# Fitting a nanobody to a MafI family immunity protein

How does a binder grip a surface that is both acidic and greasy? The site on this target, a MafI family immunity protein from Streptomyces, mixes carboxylates with nonpolar side chains across helices and loops. Burying a nonpolar group generally pays, but burying a carboxylate without a partner is costly.

Every structure and effect here is predicted, and none comes from a binding measurement.

Target sequence: MTVDREALQASWNQTRGHLEAARAHLAGLPDIDLSATLEVLAHDELELAFDCLAELGDDLDLPLSFWKYLDRAAREMRLYSDALHKPHLTAADLCLRHIAAASEQE

Starting nanobody: QVQLVESGGGLVQAGGSLRLSCAASGSISSFLTMGWYRQAPGKQRELVAAIFKSGSTIYADSVKGRFTLSRDNAKNTVYLQMNSLKPEDTAVYYCNVQKRISYWGQGTQVTVSS

The two are predicted to dock like this:
Amino acid sequence: MTVDREALQASWNQTRGHLEAARAHLAGLPDIDLSATLEVLAHDELELAFDCLAELGDDLDLPLSFWKYLDRAAREMRLYSDALHKPHLTAADLCLRHIAAASEQE
Amino acid sequence: QVQLVESGGGLVQAGGSLRLSCAASGSISSFLTMGWYRQAPGKQRELVAAIFKSGSTIYADSVKGRFTLSRDNAKNTVYLQMNSLKPEDTAVYYCNVQKRISYWGQGTQVTVSS
């Protein structure tokens, strides 16, 4: 199978963009240390950035838009269905739970 | 509340090795990261190494291949094995454990003489 390099780069850029948009929801909140999250984003460790954001968000009362950005990133990185991403299952489960809870209220 | 106990710093010749340890206590079952930062005189504190809940690790570029971070989950302890030490590694090394907020150790001095 041939992989389109331009599409892969675009997917990477979208994923980073979604993770950055999720992170922006945490900006300015008191008593939150974003050091680990910022470090992993700076090193393009996008799966780890997803883990950081999901764990932080589970401890906070964030709007659905935060979780939707994480959901888009997770789908682009195939964290829900790809067996190779099993180390991220806890964060993926958190994200899905928040999305599901919001859907029940709509 | 989390309490951090650090050990292992000291004076060492360039090319030598040190092993730092940091034991975390308290409610630590859901830490996002455990690891080490360092601060040299006149510089900002910088990440050295961190291990995530998943077991994945990251390292500063300046220490890759020389430092190894490991974790003993049963003891909630992280170790930083520092090999091939250089004078530029001289700094106060701080244990850090993070979830929503960070918990910091007292710092331990590492001095590498040329």
């Amino acid at each position: 199978m041939t992989v389109d390099r331009e599409a892969l780069q675009a997917s990477w850029n979208q994923t980073r963009g979604h993770l950055e948009a999720a992170r922006a929801h945490l900006a300015g909140l008191p008593d939150i240390d974003l050091s680990a999250t910022l470090e992993v984003l700076a090193h393009d460790e996008l799966e780890l950035a997803f883990d950081c954001l999901a764990e932080l968000g589970d401890d906070l009362d964030l709007p659905l838009s935060f979780w939707k950005y994480l959901d888009r990133a997770a789908r682009e990185m195939r964290l829900y269905s790809d067996a190779l991403h099993k180390p991220h299952l806890t964060a993926a489960d958190l994200c899905l739970r928040h999305i599901a809870a919001a859907s029940e209220q709509e | 509340q989390v309490q951090l106990v650090e050990s292992g710093g000291g004076l060492v010749q360039a090319g030598g090795s040190l092993r730092l340890s940091c034991a975390a206590s308290g409610s630590i079952s859901s830490f996002l990261t455990m690891g080490w930062y360092r601060q040299a005189p006149g510089k900002q504190r910088e990440l050295v190494a961190a291990i995530f809940k998943s077991g994945s690790t990251i390292y500063a570029d300046s220490v890759k291949g020389r430092f190894t971070l490991s974790r003993d989950n049963a003891k909630n302890t992280v170790y930083l094995q520092m090999n091939s030490l250089k004078p530029e590694d001289t700094a106060v090394y701080y244990c850090n454990v993070q979830k929503r907020i960070s918990y910091w150790g007292q710092g331990t001095q590492v001095t590498v003489s040329s």

Numbering runs sequentially along each chain, without an antibody scheme. Changes are always in the binder. Each variant is made from, and compared with, the reference, which is the best design so far.

## 1. S102L

Problem: What does a larger, nonpolar side chain, S102L, do in CDR3?

Solution: It underperforms in silico and is dropped. Ser102 hydrogen-bonds to the target's Asp33, whereas the leucine variant cannot be placed reliably. Bulk beside that carboxylate may be the trouble.

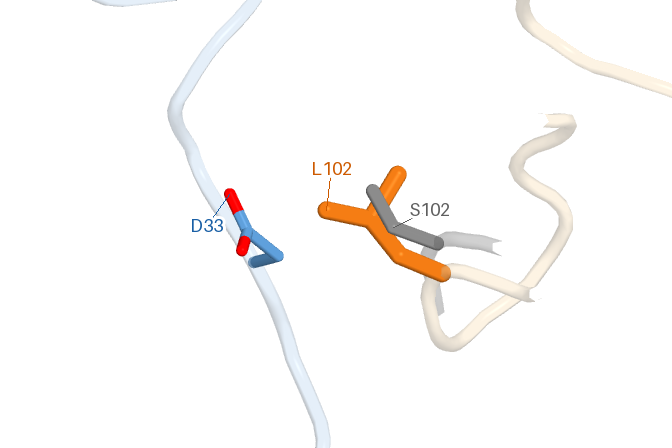
S102L near Asp33, with the old side chain gray, the new one orange and target residues blue. The close-ups each come from a single predicted structure, whose polar contacts are dashed; some don't hold up in repeat predictions, and the text doesn't count them.

## 2. S56G

Problem: How does removing a CDR2 side chain with S56G fare?

Solution: It is computed to be favorable and becomes the reference. Serine rests against the target's Leu48, which glycine only grazes. Elsewhere, binder Gln98 gains a hydrogen bond to the target's Ala36 backbone, and binder Arg100 reaches Asp31. Glycine may let the nanobody settle differently.

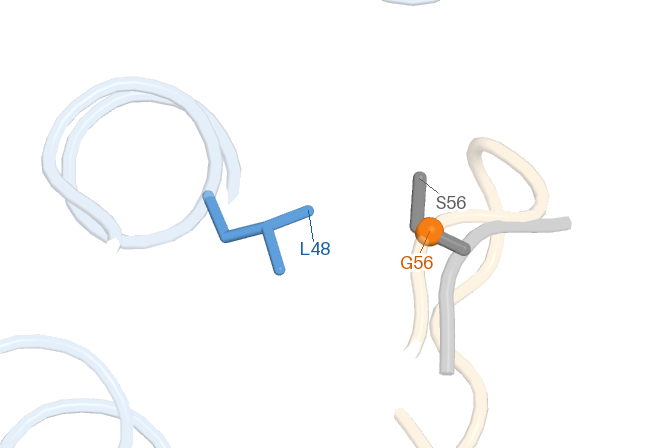
S56G beside the target's Leu48.

## 3. T33Y

Problem: What follows from adding a ring to CDR1 with T33Y?

Solution: The variant underperforms in silico and is set aside. Tyrosine lies against the target's Ala36, which threonine hardly reaches, and binder Ser54 gains a hydrogen bond to Asp51. These added contacts do not explain the decline.

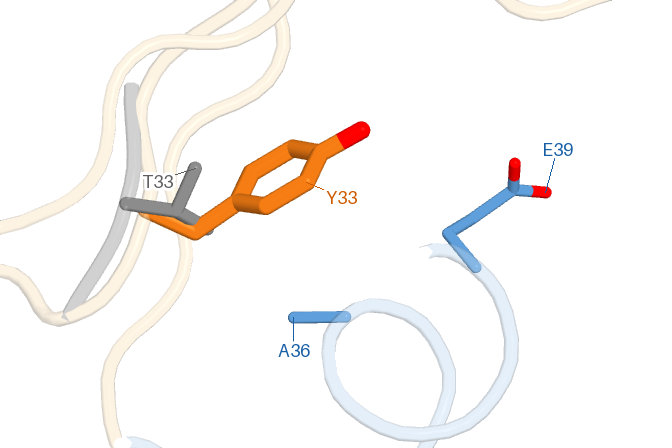
T33Y with the target's Ala36 and Glu39.

## 4. K53V

Problem: What happens when K53V removes a CDR2 charge?

Solution: The change is computed to be unfavorable, so lysine stays. Its salt bridge to the target's Glu55 gives way to a faint valine contact. Binder Ser54 gains a hydrogen bond to Asp51, apparently too little to replace the charge pair.

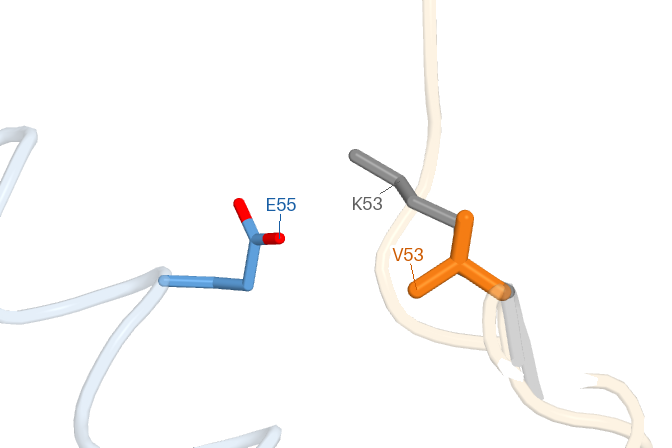
K53V opposite the target's Glu55.

## 5. I58L/R100L

Problem: How does I58L/R100L, putting leucines in CDR2 and CDR3, compare?

Solution: It is computed to be about neutral, and the reference stands. Position 58 keeps the target's Glu39 and trades Glu45 for Val40 and His43. Leu100 loses arginine's contacts with Asp31 and Ile32 and its hydrogen bond to the Asp59 backbone, lying against Asp59 and Leu60 instead. The backbone-to-backbone bond with Asp33 survives. Gains and losses may cancel.

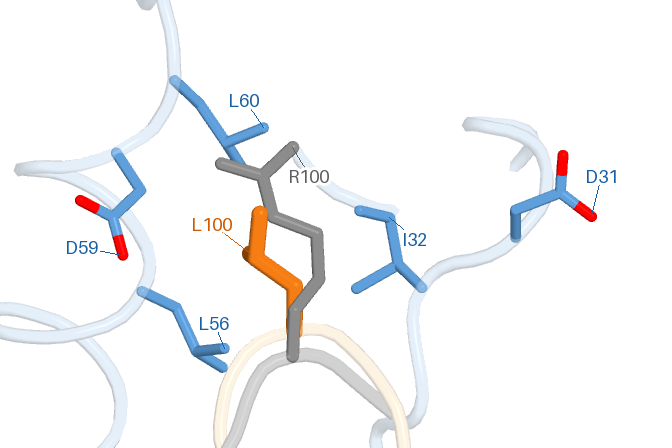
R100L among the target's Asp31, Ile32, Leu56, Asp59 and Leu60.

## 6. I101L

Problem: What does moving a branch point in CDR3 with I101L do?

Solution: It makes little difference in silico and is not adopted. Both isomers lean on the target's Asp31, which suggests that either shape fits.

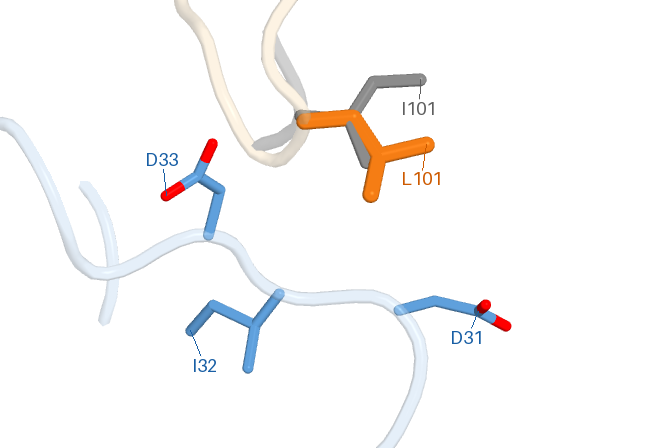
I101L beside the target's Asp31, Ile32 and Asp33.

## 7. I58L/Q98G

Problem: How does I58L fare alongside Q98G in CDR3?

Solution: The pair outperforms the reference in silico and replaces it. Leu58 again meets the target's Glu39, Val40 and His43. Gly98 gives up glutamine's hydrogen bonds to Asp33, Ser35 and Ala36.

Meanwhile, binder Lys99 gains a salt bridge to Glu55 and binder Thr33 closes on Ala36, while the binder's Ser54 leaves Pro87 and its Arg100 leaves Asp31. A reseated interface may outweigh the lost bonds, though neither change is tested alone.

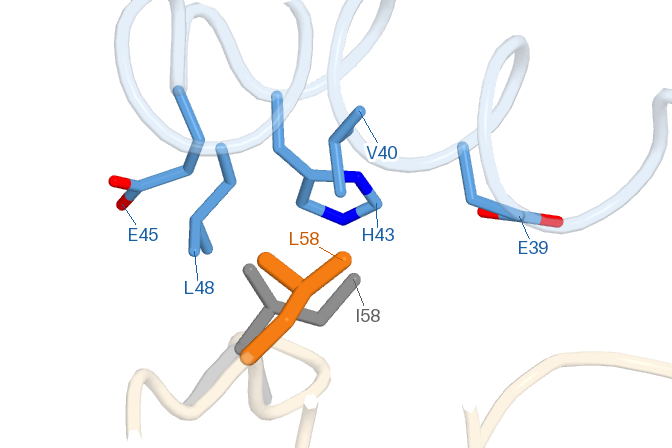
I58L with the target's Glu39, Val40, His43, Glu45 and Leu48.

## 8. F31Y/T33A/S54N/T57I

Problem: What comes of F31Y/T33A/S54N/T57I, spanning CDR1 and CDR2?

Solution: The set is computed to be unfavorable and is discarded. Position 31 makes no lasting contact either way, and Asn54 keeps serine's hydrogen bond to the target's Asp51. Ala33 mostly withdraws from Ala36, and Ile57 loses threonine's faint touch on Leu48. Thinner packing could be responsible, but no single change can be blamed.

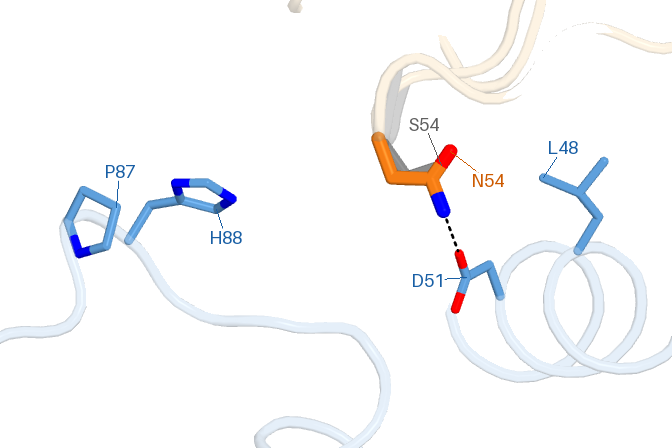
S54N near the target's Leu48, Asp51, Pro87 and His88.

## 9. L32R/L58N

Problem: What if L32R/L58N makes leucines in CDR1 and CDR2 polar?

Solution: The variant underperforms badly in silico and is dropped. In the reference, Leu32 nestles against the target's Cys52, Glu55 and Leu56, and Leu58 against Glu39, Val40 and His43. No dependable binding mode emerges without them, plausibly because these partly nonpolar patches suit hydrocarbon better.

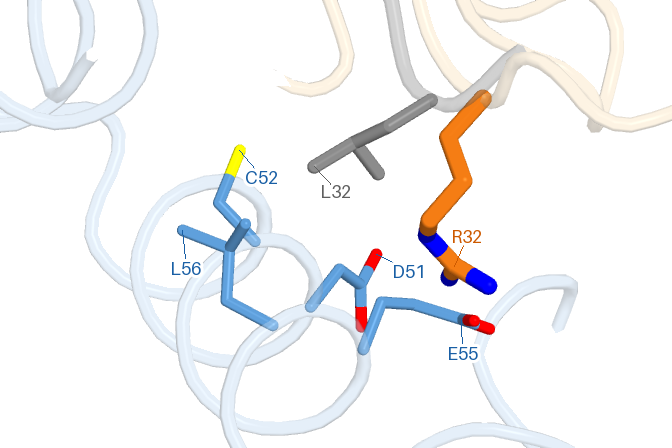
L32R, overlaid on the reference pose, with the target's Asp51, Cys52, Glu55 and Leu56.

## 10. S54V/L58W

Problem: How does CDR2 respond to the added bulk of S54V/L58W?

Solution: The pair is computed to be strongly unfavorable and is not kept. Its placement is uncertain. Valine cannot supply serine's hydrogen bond to the target's Asp51, and tryptophan may crowd leucine's spot by Val40 and His43. Either could matter.

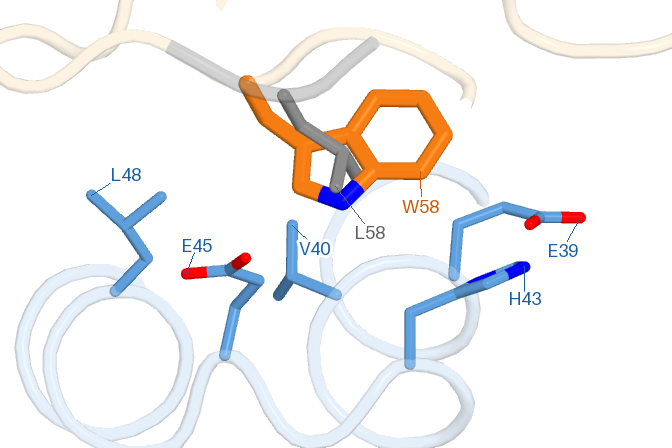
L58W with the target's Glu39, Val40, His43, Glu45 and Leu48.

## 11. G56S

Problem: What does restoring the original CDR2 serine with G56S do?

Solution: The reversal underperforms in silico, so glycine remains. Serine regains the fuller contact with the target's Leu48. Glycine now leads in two backgrounds, suggesting that room or backbone freedom is worth more than this contact.

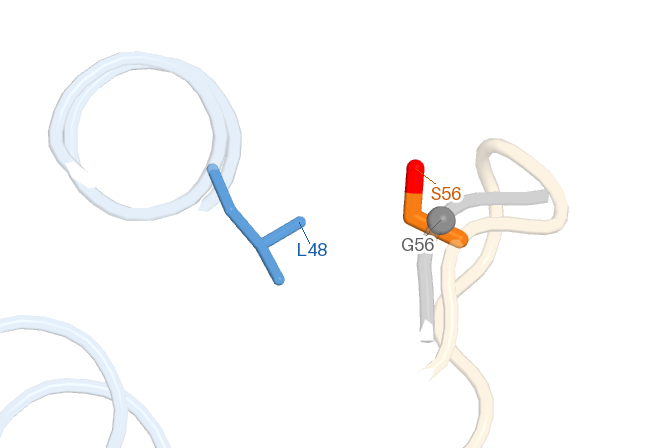
G56S beside the target's Leu48.

## 12. T33Y/Y59W/R100L/I101L

Problem: What results from T33Y/Y59W/R100L/I101L, which alters all three CDRs?

Solution: The combination is computed to be favorable and becomes the reference. Tyr33 keeps the contact with the target's Ala36, and Trp59, like tyrosine, only skims His43. Leu100 retains the backbone bond to Asp33 and Leu60 as a neighbor, exchanging Ile32 for Asp59. Leu101 sits more firmly on Asp31. Binder Leu58 adds Glu45 and Leu48, while framework Leu47 leaves Glu39.

Better packing overall is a plausible cause, but credit cannot be divided. T33Y alone was unfavorable earlier, so its effect may depend on context.

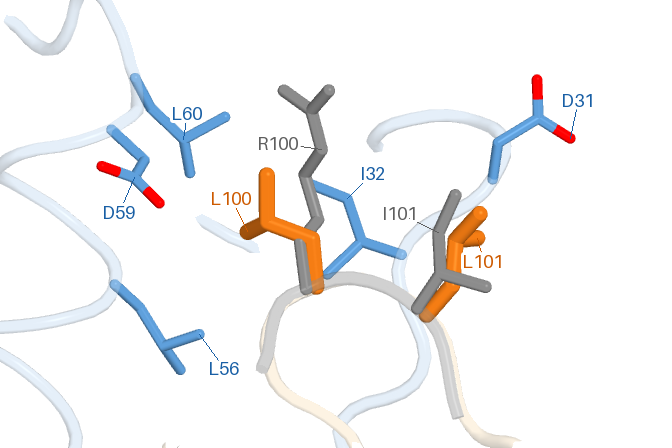
R100L/I101L with the target's Asp31, Ile32, Leu56, Asp59 and Leu60.

## 13. S102A

Problem: What happens when S102A removes a CDR3 hydroxyl?

Solution: The computed effect is roughly neutral, and serine is retained. Alanine loses the hydrogen bond to the target's Asp33 but stays against it. Given the leucine result, small size seems more important than the bond.

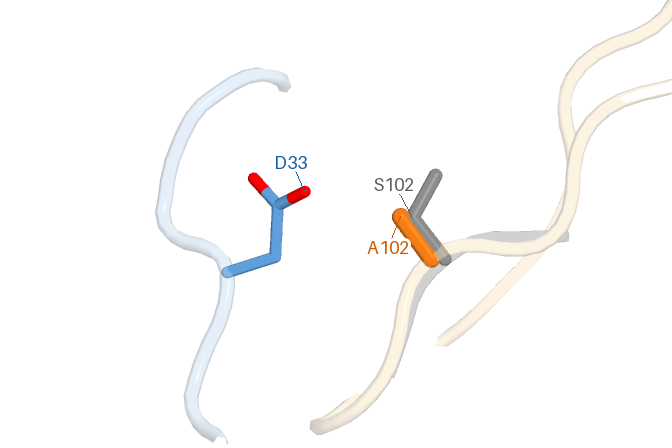
S102A beside the target's Asp33.

## 14. L32P/K53H/L100F/S102G

Problem: How does L32P/K53H/L100F/S102G, spread across the CDRs, compare?

Solution: It underperforms by a wide margin in silico and is discarded. No trustworthy pose is found. The changes put at risk Leu32's packing by the target's Cys52, Lys53's salt bridge to Glu55, Leu100's fit against Leu60 and Ser102's bond to Asp33. Proline also constrains the backbone, but the causes cannot be separated.

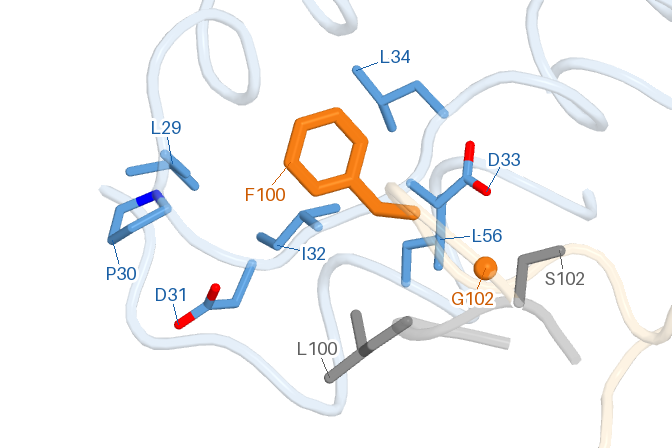
L100F/S102G, overlaid on the reference pose, along the target's Leu29 to Leu34 stretch and Leu56.

## 15. L32Q/F52W/K99A/S102D

Problem: What does L32Q/F52W/K99A/S102D do by altering size and charge across the CDRs?

Solution: It is computed to be very unfavorable and is dropped. Its orientation is unresolved, so explanations are tentative. Glutamine makes position 32 polar, and tryptophan enlarges the ring that meets the target's Val40, Leu48 and Cys52. Alanine removes Lys99's salt bridges to Glu55 and Asp59, while aspartate brings a like charge toward Asp33.

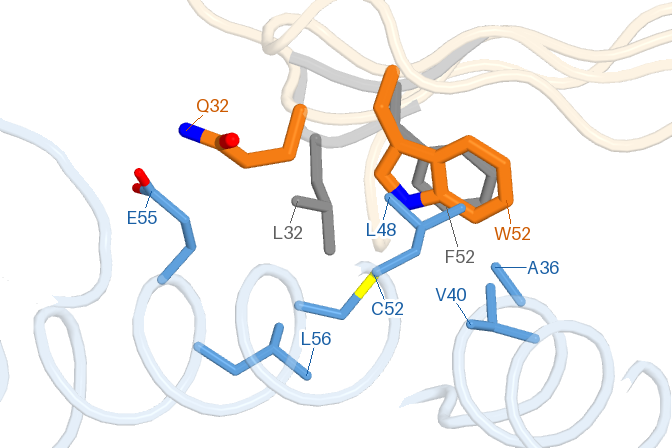
F52W/L32Q, overlaid on the reference pose, with the target's Ala36, Val40, Leu48, Cys52, Glu55 and Leu56.

## 16. L32V

Problem: What is the effect of shortening a CDR1 side chain with L32V?

Solution: The variant falls far below the reference in silico, so leucine stays. Valine still meets the target's Cys52 and Glu55 but misses Leu56. This isolated change suggests that leucine's reach and shape matter, beyond its being nonpolar.

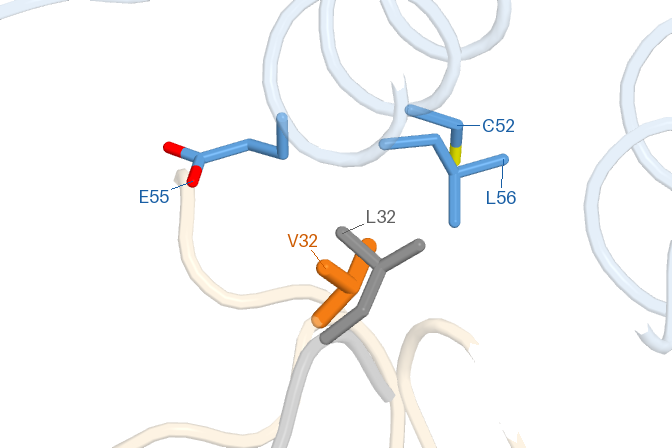
L32V with the target's Cys52, Glu55 and Leu56.

## 17. L32F/F52E

Problem: How does L32F/F52E fare, adding a ring to CDR1 and an acid to CDR2?

Solution: The pair underperforms severely in silico and is not kept. The complex cannot be modelled with confidence. Glutamate would bring charge to the target's nonpolar Val40, Leu48 and Cys52, and phenylalanine may fit poorly in leucine's place by Leu56.

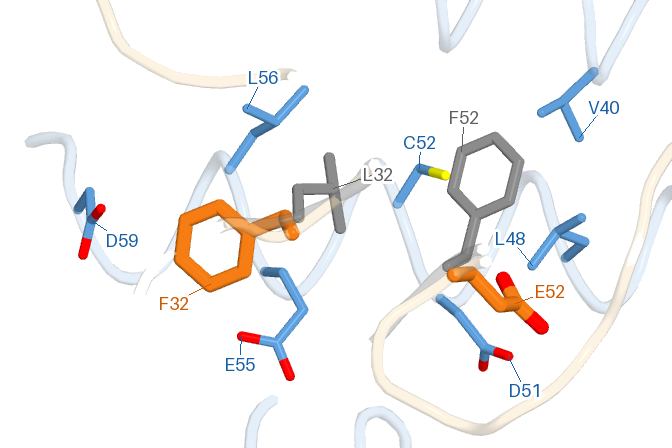
L32F/F52E, overlaid on the reference pose, with target residues including Val40, Leu48, Cys52 and Leu56.

## 18. L100Y/S102R

Problem: What follows from enlarging CDR3 side chains with L100Y/S102R?

Solution: The pair is computed to be highly unfavorable, and the reference holds. No reliable arrangement emerges. Arginine might seem a natural partner for the target's Asp33, yet it may be too large here, as leucine seemed to be. Tyrosine could also disturb leucine's fit against Asp59 and Leu60.

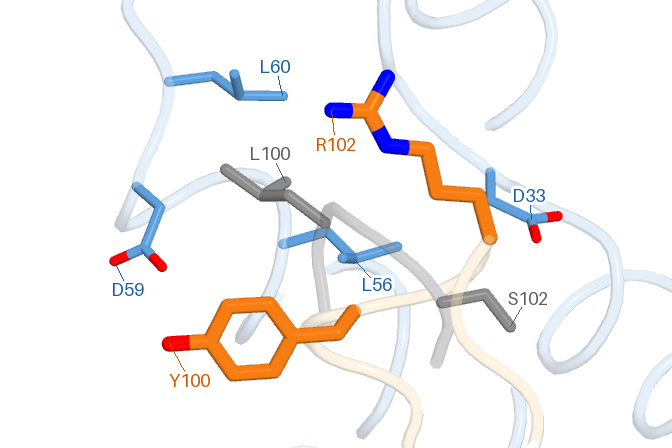
L100Y/S102R, overlaid on the reference pose, with the target's Asp33, Leu56, Asp59 and Leu60.

## The resulting design

Variant 12 is the best overall, carrying T33Y/S56G/I58L/Y59W/Q98G/R100L/I101L. It far outperforms the start in silico, although its predicted interface is only moderately certain.

Final sequence: QVQLVESGGGLVQAGGSLRLSCAASGSISSFLYMGWYRQAPGKQRELVAAIFKSGGTLWADSVKGRFTLSRDNAKNTVYLQMNSLKPEDTAVYYCNVGKLLSYWGQGTQVTVSS

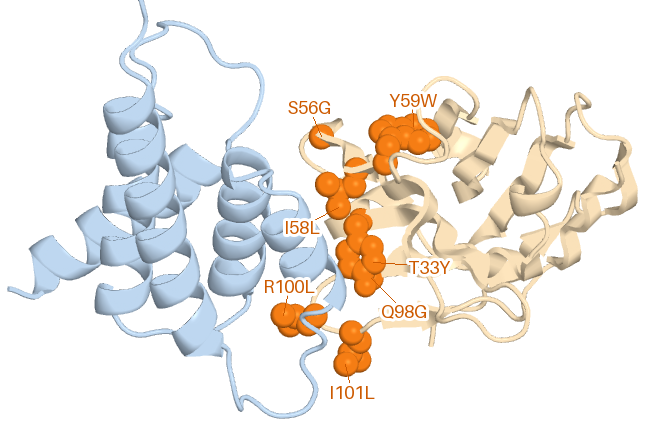
The whole final complex, with the target pale blue, the binder pale orange and side chains that differ from the start as orange spheres.

## What does this target want from a binder?

The predictions favor well-fitted nonpolar side chains on the target's helices: binder Leu32 against Cys52 and Leu56, Phe52 against Val40, Leu48 and Cys52, and Leu58 by Val40 and His43. Leu32 has the most direct support, since the others change only in combinations.

They also favor partners for the target's acids: binder Lys53 for Glu55, Lys99 for Glu55 and Asp59, and Ser54 for Asp51. In CDR3, the backbone at position 100 pairs with Asp33, position 101 takes leucine or isoleucine, and position 102 suits serine or alanine. Glycine is preferred at 56, while Tyr33 and Gly98 are supported only alongside other changes.

The predictions argue against shortening Leu32, removing Lys53's charge or putting bulk at 102. More tentatively, they discourage polar groups at 32, 52 and 58, and larger rings at 52, 58 and 100.